The surface that the binder covered was a largely hydrophobic patch on a putative polyhydroxyalkanoate system protein from Parvularcula, formed by helices, strand ends and connecting loops. The binder was a nanobody, numbered here sequentially along its chain and not by an antibody scheme. All structures and effects were computed, and none was measured by experiment.

Target sequence: MARPVTVTISHEHSKEEARRRLDEGIGKLTSQFGSLAKVKHDWRGDTLDFKVRAMMQSVNGNIDVFDDYVRITVVLPDLLAGMAEKVTNNIQKQGQILLEKK

Starting nanobody: QVKLEESGGGLVQAGRSLRLSCAASEHLFSFFVMGWFRQAPGKERESVAVIYKIRGHTSYADSVKGRFTISRDNAKKTLYLQMNSLKPEDTAVYYCAALKDLLKLKASWGQGTQVTVSS

The two are predicted to dock like this:
């Protein structure tokens, strides 16, 4: 059974800037992954839908962008469900870094 | 330098079998996931088969399912790929890979072994 993980991250950017940073972050992940993973994403207004396929596992999710926070939902396949806390912590940390005010 | 070493490749007629081996250090063999990837000329490297440390769960690309079997020998620290009913489209350089942590997606790779399947 797939296991969703949801994380909320505050930000102090405009929606446009938050979307730009999220788009940049996905681009960096795509470059970092090389041949280990395929990353697809598509914007639907203020929602970024994404899919990561790596090592024969698919991880789907979305990022909803609001005025002062984003909500990130990641659907873990059954095999990786035991990693939910680790994924939650990593998303929180990386998301905060990506969206921090500079 | 190289911590993963593939062997067992070669030229083989379609319909026949090959078994690839990947010798690994104890450190790399303890990694969360190991797998076989392949790259045909002019194509992107693609995953073929993976085996997870958790209960030895295995997964296969659709194109090889039913024909290829991934396995590991913990005593010999060796990963295997049994390739049956080989087809010309299986021709590629086959790579062994090990990943410690899926969240970082950084792999250790072998040098590769060529598999050529003739008609």
């Amino acid at each position: 059974m797939a296991r969703p993980v949801t994380v909320t991250i505050s930000h102090e950017h405009s929606k446009e800037e938050a979307r730009r940073r999220l788009d940049e972050g996905i681009g960096k992940l795509t470059s970092q992954f090389g041949s280990l993973a395929k990353v697809k994403h598509d914007w639907r207004g203020d929602t970024l839908d994404f899919k990561v396929r790596a090592m024969m596992q698919s991880v789907n999710g979305n990022i909803d962008v609001f005025d002062d926070y984003v909500r990130i939902t990641v659907v873990l396949p059954d095999l990786l469900a035991g990693m939910a806390e680790k994924v939650t912590n990593n998303i929180q940390k990386q998301g905060q870094i990506l969206l921090e005010k500079k | 330098q190289v911590k993963l070493e593939e062997s067992g490749g070669g030229l083989v007629q379609a319909g026949r079998s090959l078994r690839l081996s990947c010798a690994a250090s104890e450190h790399l063999f303890s990694f969360f996931v190991m797998g076989w990837f392949r790259q045909a000329p002019g194509k992107e490297r693609e995953s073929v088969a993976v085996i997870y440390k958790i209960r030895g769960h295995t997964s296969y690309a659709d194109s090889v399912k039913g024909r290829f079997t991934i396995s590991r020998d913990n005593a010999k620290k060796t990963l295997y790929l049994q390739m049956n009913s080989l087809k010309p489209e299986d021709t590629a350089v086959y790579y062994c890979a090990a990943l410690k942590d899926l969240l970082k997606l950084k792999a250790s790779w072998g040098q590769g072994t060529q598999v050529t399947v003739s008609s």

In the starting model, CDR2 lay over target M55, M56, Q57 and L79, while CDR1 met M55, L80 and M83. CDR3 stretched from target F33 and L36 to K86 and N90. Framework residues joined in, and binder E44 and D101 formed salt bridges with target K38 and K86, respectively. Each trial mutated the incumbent, the best design up to that point, and was judged against it.

The first trial was V50I, a change that seemed to hurt predicted binding. Binder V50, in CDR2, had rested against target M55 and M56, and with isoleucine the complex could not be modelled reliably. The mutation added only one carbon and kept the branched, nonpolar character, which suggested little spare room beside the methionines, although there was no dependable structure in which to check.

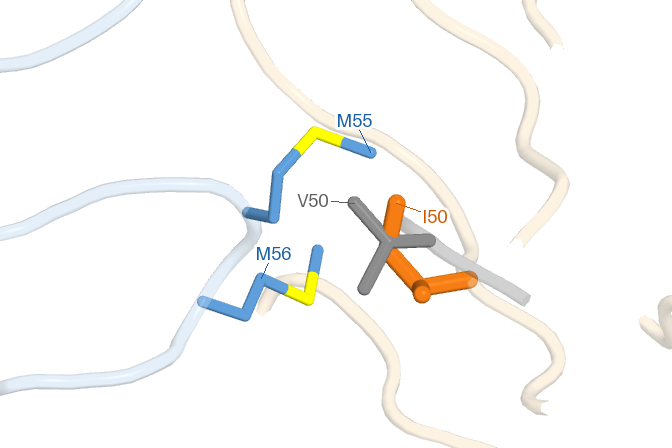
V50I is shown by target M55 and M56, with the old side chain gray, the new one orange and target residues blue. The close-ups each come from a single predicted structure, whose polar contacts are dashed; the text goes by what most predictions agree on, which may be fewer bonds.

Under the S59N variant, interaction with the target was predicted to be disfavoured. The small CDR2 serine had touched target M56, and its replacement left the binder's placement uncertain. A longer polar amide might have been awkward to accommodate against methionine, which offered it little in the way of hydrogen bonding.

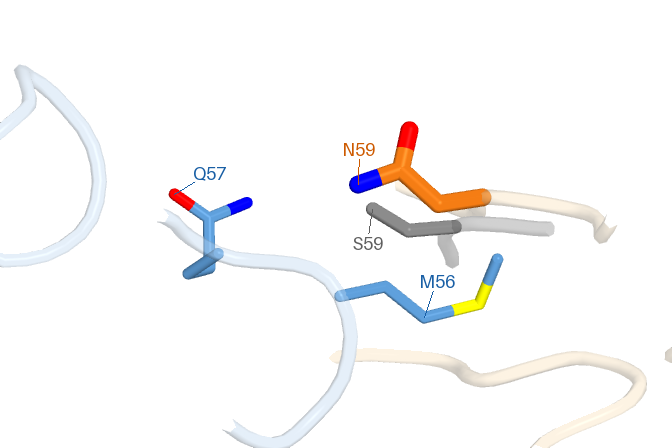
S59N is shown near target M56 and Q57.

When the binder took on A97W/L103F, its predicted engagement was enhanced, and this design became the incumbent. Both positions lay in CDR3. A97 had made no consistent contact, whereas the tryptophan reached target L36 and M55. L103 had lain along target K86 and N90, and the phenylalanine kept these while adding M83 and V87. Binder F37 lost M55 and binder L102 lost L80. The larger rings plausibly covered enough nonpolar surface to outweigh those losses, but this trial could not divide the credit.

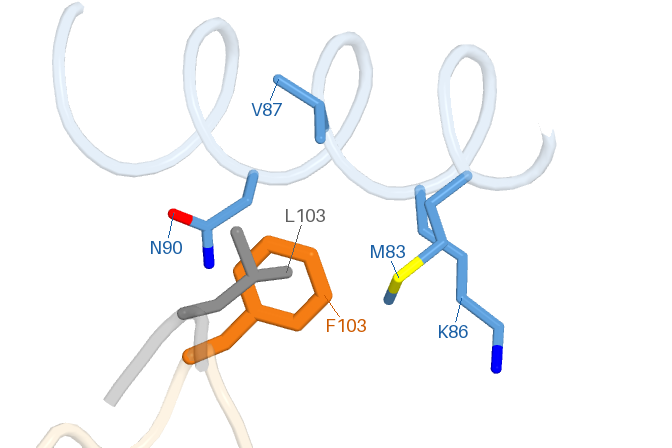
L103F is shown among target M83, K86, V87 and N90.

The reversion W97A, with F103 left in place, appeared to weaken modelled binding. Alanine gave up target L36 and M55, and although binder F37 recovered M55 and binder L102 recovered L80, that did not compensate. This isolated a contribution from W97, probably through filling space that a methyl group left empty. The tryptophan stayed.

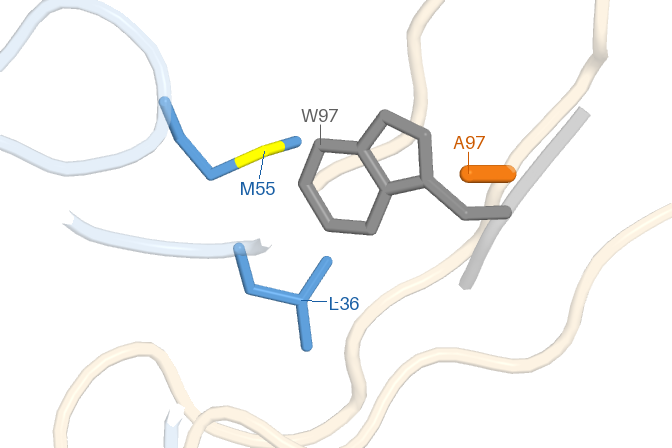
W97A is shown beside target L36 and M55.

With L99Y/L102M, both in CDR3, the computed interaction was less favourable. L99 had only grazed target M55, and the tyrosine settled against both M55 and L36. Position 102 touched target M83 as either leucine or methionine. Elsewhere, however, binder W97 and A107 lost L36, and binder F103 lost M83. The new side chains may have displaced neighbours that were already well seated, so a local gain came at a wider cost.

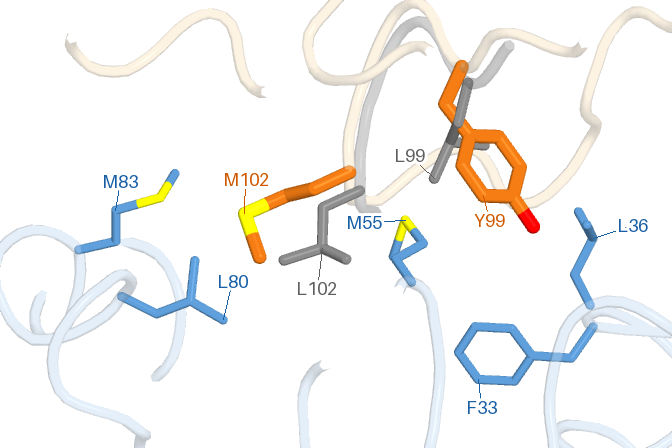
L99Y/L102M is shown with target F33, L36, M55, L80 and M83.

Once the binder carried Y52N, its engagement was predicted to be severely impaired. Y52, in CDR2, had hydrogen-bonded to the backbone of target M55 while leaning on L79. No trustworthy pose emerged with asparagine. Its amide could form hydrogen bonds in principle, but it presumably lacked the reach and the broad ring needed to span this part of the site.

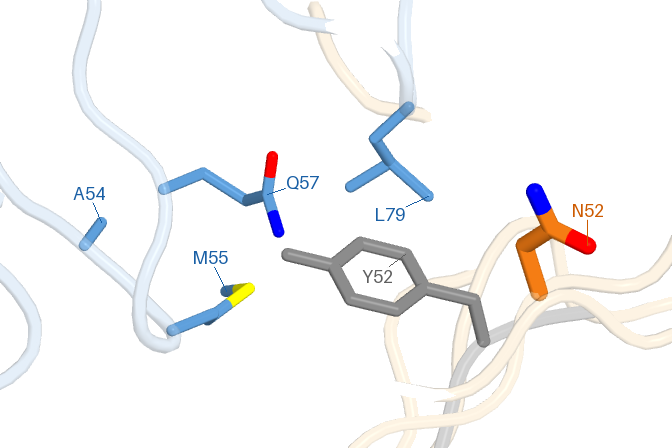
Y52N is shown near target A54, M55, Q57 and L79.

The F32V/L105Q change seemed to harm predicted binding. In CDR1, F32 had covered target L80 and M83, and in CDR3, L105 had met target F33. Neither replacement held a lasting contact. Binder I54 also lost L79, F103 lost M83 and A107 lost L36. Valine was probably too short for its patch, and glutamine was a less natural partner for an aromatic ring, but their separate effects could not be resolved.

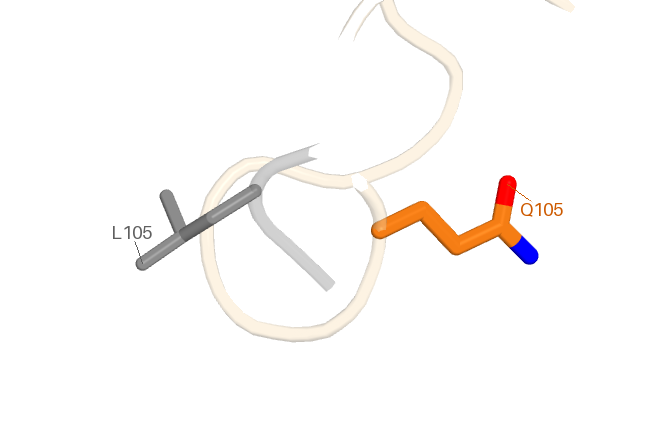
L105Q is shown with the old binder laid onto the new pose and no target residue close enough to draw.

Under the F29S/G56D variant, the modelled interaction was favoured, and it took over as incumbent, keeping W97 and F103. Neither binder position 29, in CDR1, nor position 56, in CDR2, had a persistent target contact before or after. The contacts therefore did not explain the gain. An indirect effect on loop shape was conceivable, but neither mutation was tested alone.

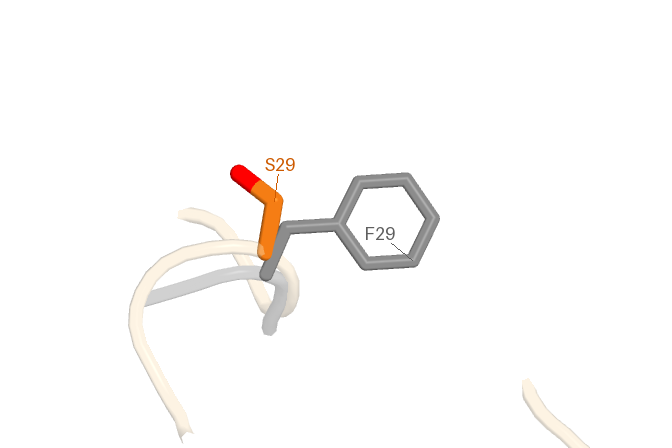
F29S is shown with no target residue near enough to be drawn.

With Y52W/L105E in the binder, predicted engagement was roughly preserved, and the incumbent stayed. Tryptophan lost the hydrogen bond to the target M55 backbone but lay against M55, Q57, L79 and L80. Glutamate at 105 let go of target F33, while binder L102 gained M55 and binder F103 lost M83. A large aromatic at 52 thus appeared workable without that hydrogen bond, and the F33 contact was not indispensable here. A gain from one mutation could still have masked a loss from the other.

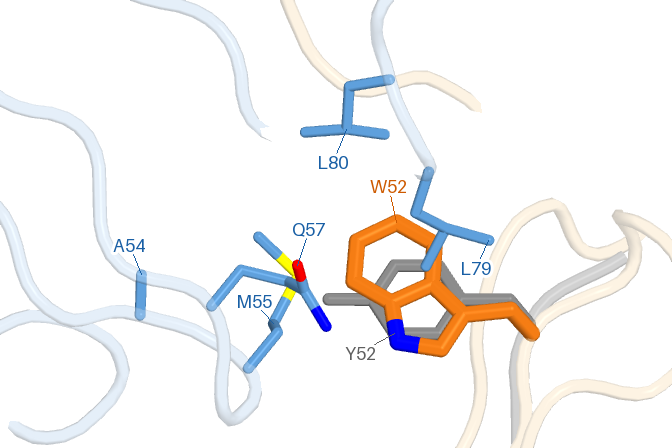
Y52W is shown against target A54, M55, Q57, L79 and L80.

The F32W/L99Y change looked very damaging to predicted binding. Tryptophan kept the phenylalanine's partners, target L80 and M83, and tyrosine kept the leucine's partner, M55. Binder Y52 even gained a hydrogen bond to target Q57. These contacts did not account for so large a drop, though crowding by the bulkier rings was a possibility. L99Y had now appeared in two unfavourable pairs, without being isolated in either.

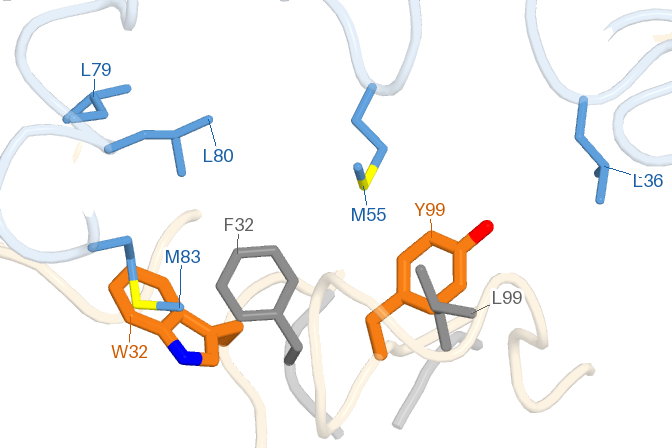
F32W/L99Y is shown with target L36, M55, L79, L80 and M83.

Under F32L/V50D, interaction was predicted to be strongly disfavoured. The binder could no longer be placed with confidence, whereas F32 had sat on target L80 and M83, and V50 on M55 and M56. Burying a carboxylate against methionines would be costly, which made V50D the chemically likelier culprit. Losing the ring at 32 might have contributed as well.

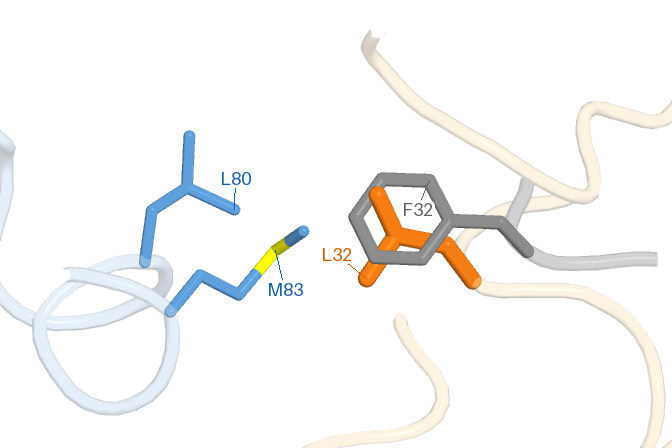
F32L is shown near target L80 and M83.

When the binder took on Y52L/I54T, its computed engagement was badly impaired. Both CDR2 residues had touched target L79, with Y52 also meeting Q57 and hydrogen-bonding to the M55 backbone. The variant yielded no credible arrangement of the complex. Leucine lacked the ring and hydroxyl, while threonine was smaller and more polar than isoleucine, so together they probably left L79 poorly covered.

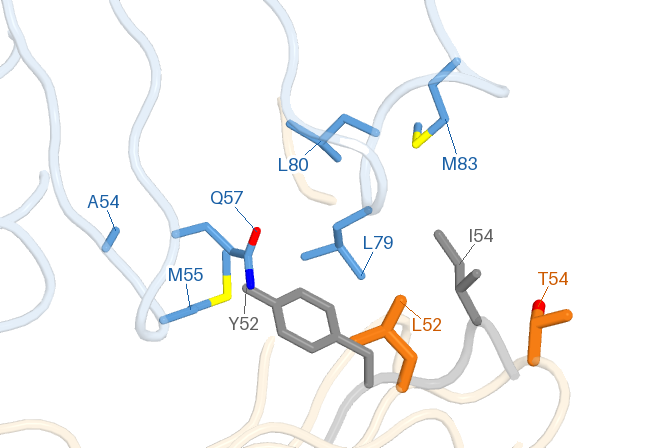
Y52L/I54T is shown with target A54, M55, Q57, L79, L80 and M83.

On its own, the I54A change appeared to reduce predicted binding. Alanine fell short of target L79, and binder L99 also slipped away from target M55. Because Y52 was retained, this showed that the isoleucine contributed in its own right, most likely by supplying nonpolar bulk against L79.

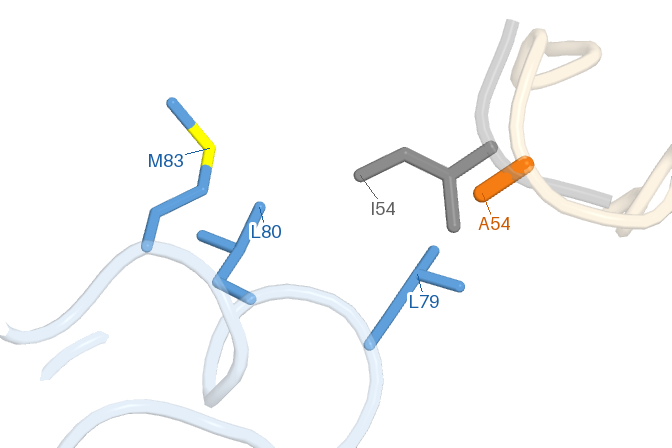
I54A is shown near target L79, L80 and M83.

Under the L105P variant, the predicted interaction was favoured, and proline was carried into the new incumbent. Leucine had touched target F33, while proline met both F33 and the adjacent Q32. Its compact ring may have fitted this helical surface more closely, and its restricted backbone may have steadied CDR3. Either would have set it apart from the flexible glutamine and glutamate tried earlier.

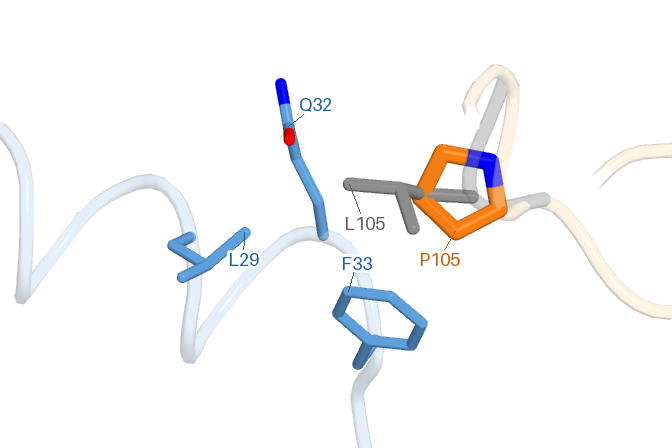
L105P is shown beside target L29, Q32 and F33.

With W97M, the binder's modelled engagement was essentially preserved, so the incumbent kept its tryptophan. Methionine reached the same target residues, L36 and M55. Taken with the alanine result, this suggested that position 97 needed a hydrophobic side chain long enough to bridge them, and that an aromatic ring was optional.

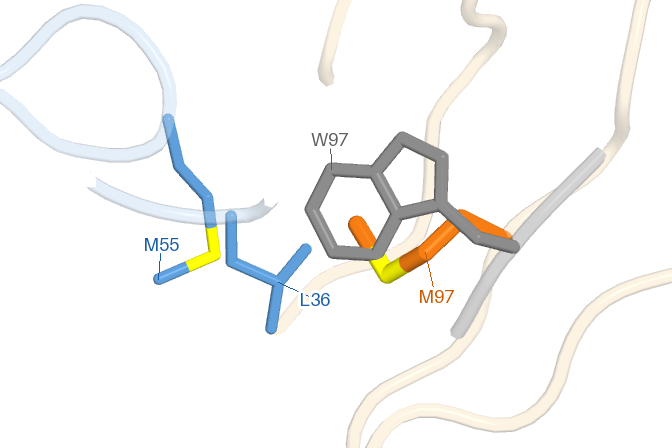
W97M is shown with target L36 and M55.

The V50M/H57W change seemed to hurt predicted binding considerably. Methionine retained target M55 and M56, and tryptophan extended the histidine's contact with target L79 to include D78. Around them the interface shifted: binder F32 traded M83 for M55, Y52 gained a hydrogen bond to Q57, and L102 gained L80, while L99 lost M55 and A107 lost L36. Extra bulk in CDR2 may have pushed the binder out of its better seating. That fitted the V50I result, although H57W could also have been responsible.

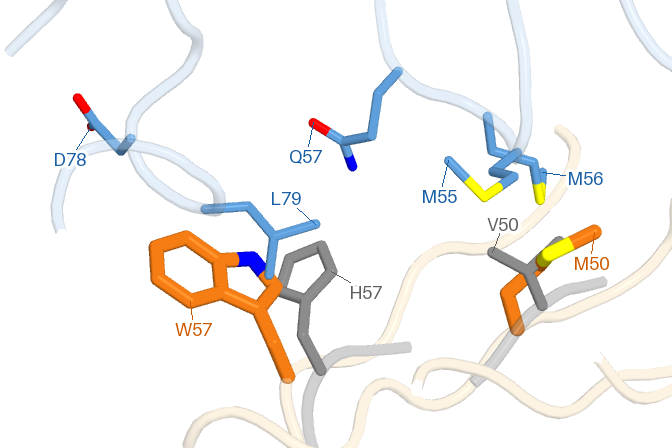
V50M/H57W is shown with target M55, M56, Q57, D78 and L79.

Under Y52G/S59D, the computed interaction was heavily disfavoured. Glycine lost the hydrogen bond to the target M55 backbone and the contact with Q57, and merely brushed L79. Aspartate stayed against target M56 and hydrogen-bonded to Q57. Binder I54 moved from L79 to M83, L102 gained L80, and L99 lost M55. The new polar bond did not rescue the pair. Removal of the ring was the likely main cause, given the other variants at 52, but a charge beside M56 may have added to it.

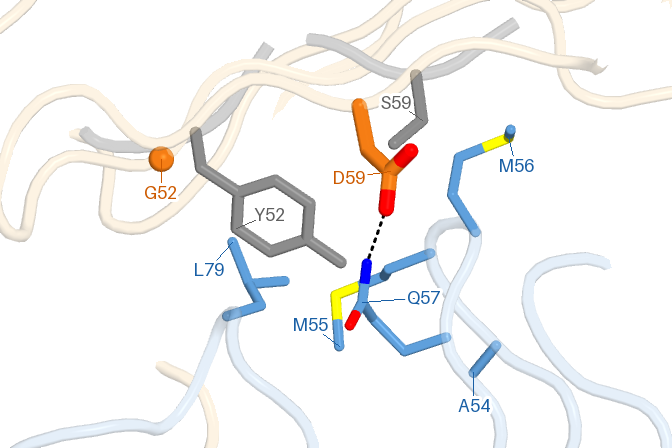
Y52G/S59D is shown with target A54, M55, M56, Q57 and L79.

The best design overall was the one reached with L105P, carrying F29S/G56D/A97W/L103F/L105P. It was predicted to bind far better than the starting nanobody, though its modelled interface was only moderately confident.

Final nanobody: QVKLEESGGGLVQAGRSLRLSCAASEHLSSFFVMGWFRQAPGKERESVAVIYKIRDHTSYADSVKGRFTISRDNAKKTLYLQMNSLKPEDTAVYYCWALKDLFKPKASWGQGTQVTVSS

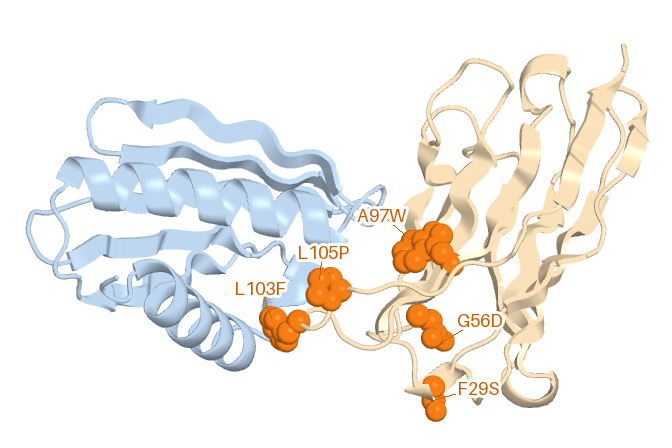
The final complex is shown with the target pale blue, the binder pale orange and the side chains that differ from the start as orange spheres.

What the predictions favoured against this target was closely fitted hydrophobic coverage, centred on its M55, M56, L36, L79 and M83. In the binder's CDR2, that meant a large aromatic at 52, with tyrosine also bonding to the M55 backbone, and isoleucine at 54 against L79. It also meant keeping the small V50 and S59 by the methionines. In CDR3, they favoured tryptophan or methionine at 97 across L36 and M55, and proline at 105 against Q32 and F33. F103, along target M83, K86, V87 and N90, and the S29/D56 pair belonged to the best design without individual proof. Binder F32, on M83, and L99, on M55, were best left alone, although their replacements were only tried in pairs.

The predictions argued against shrinking binder positions 52, 54 or 97, and against added bulk or charge at 50 and 59. Neither starting salt bridge appeared in the final interface, and extra hydrogen bonds to target Q57 turned up in much poorer designs. New contacts were a poor guide by themselves, especially when they came at the expense of neighbours already seated on the hydrophobic patch.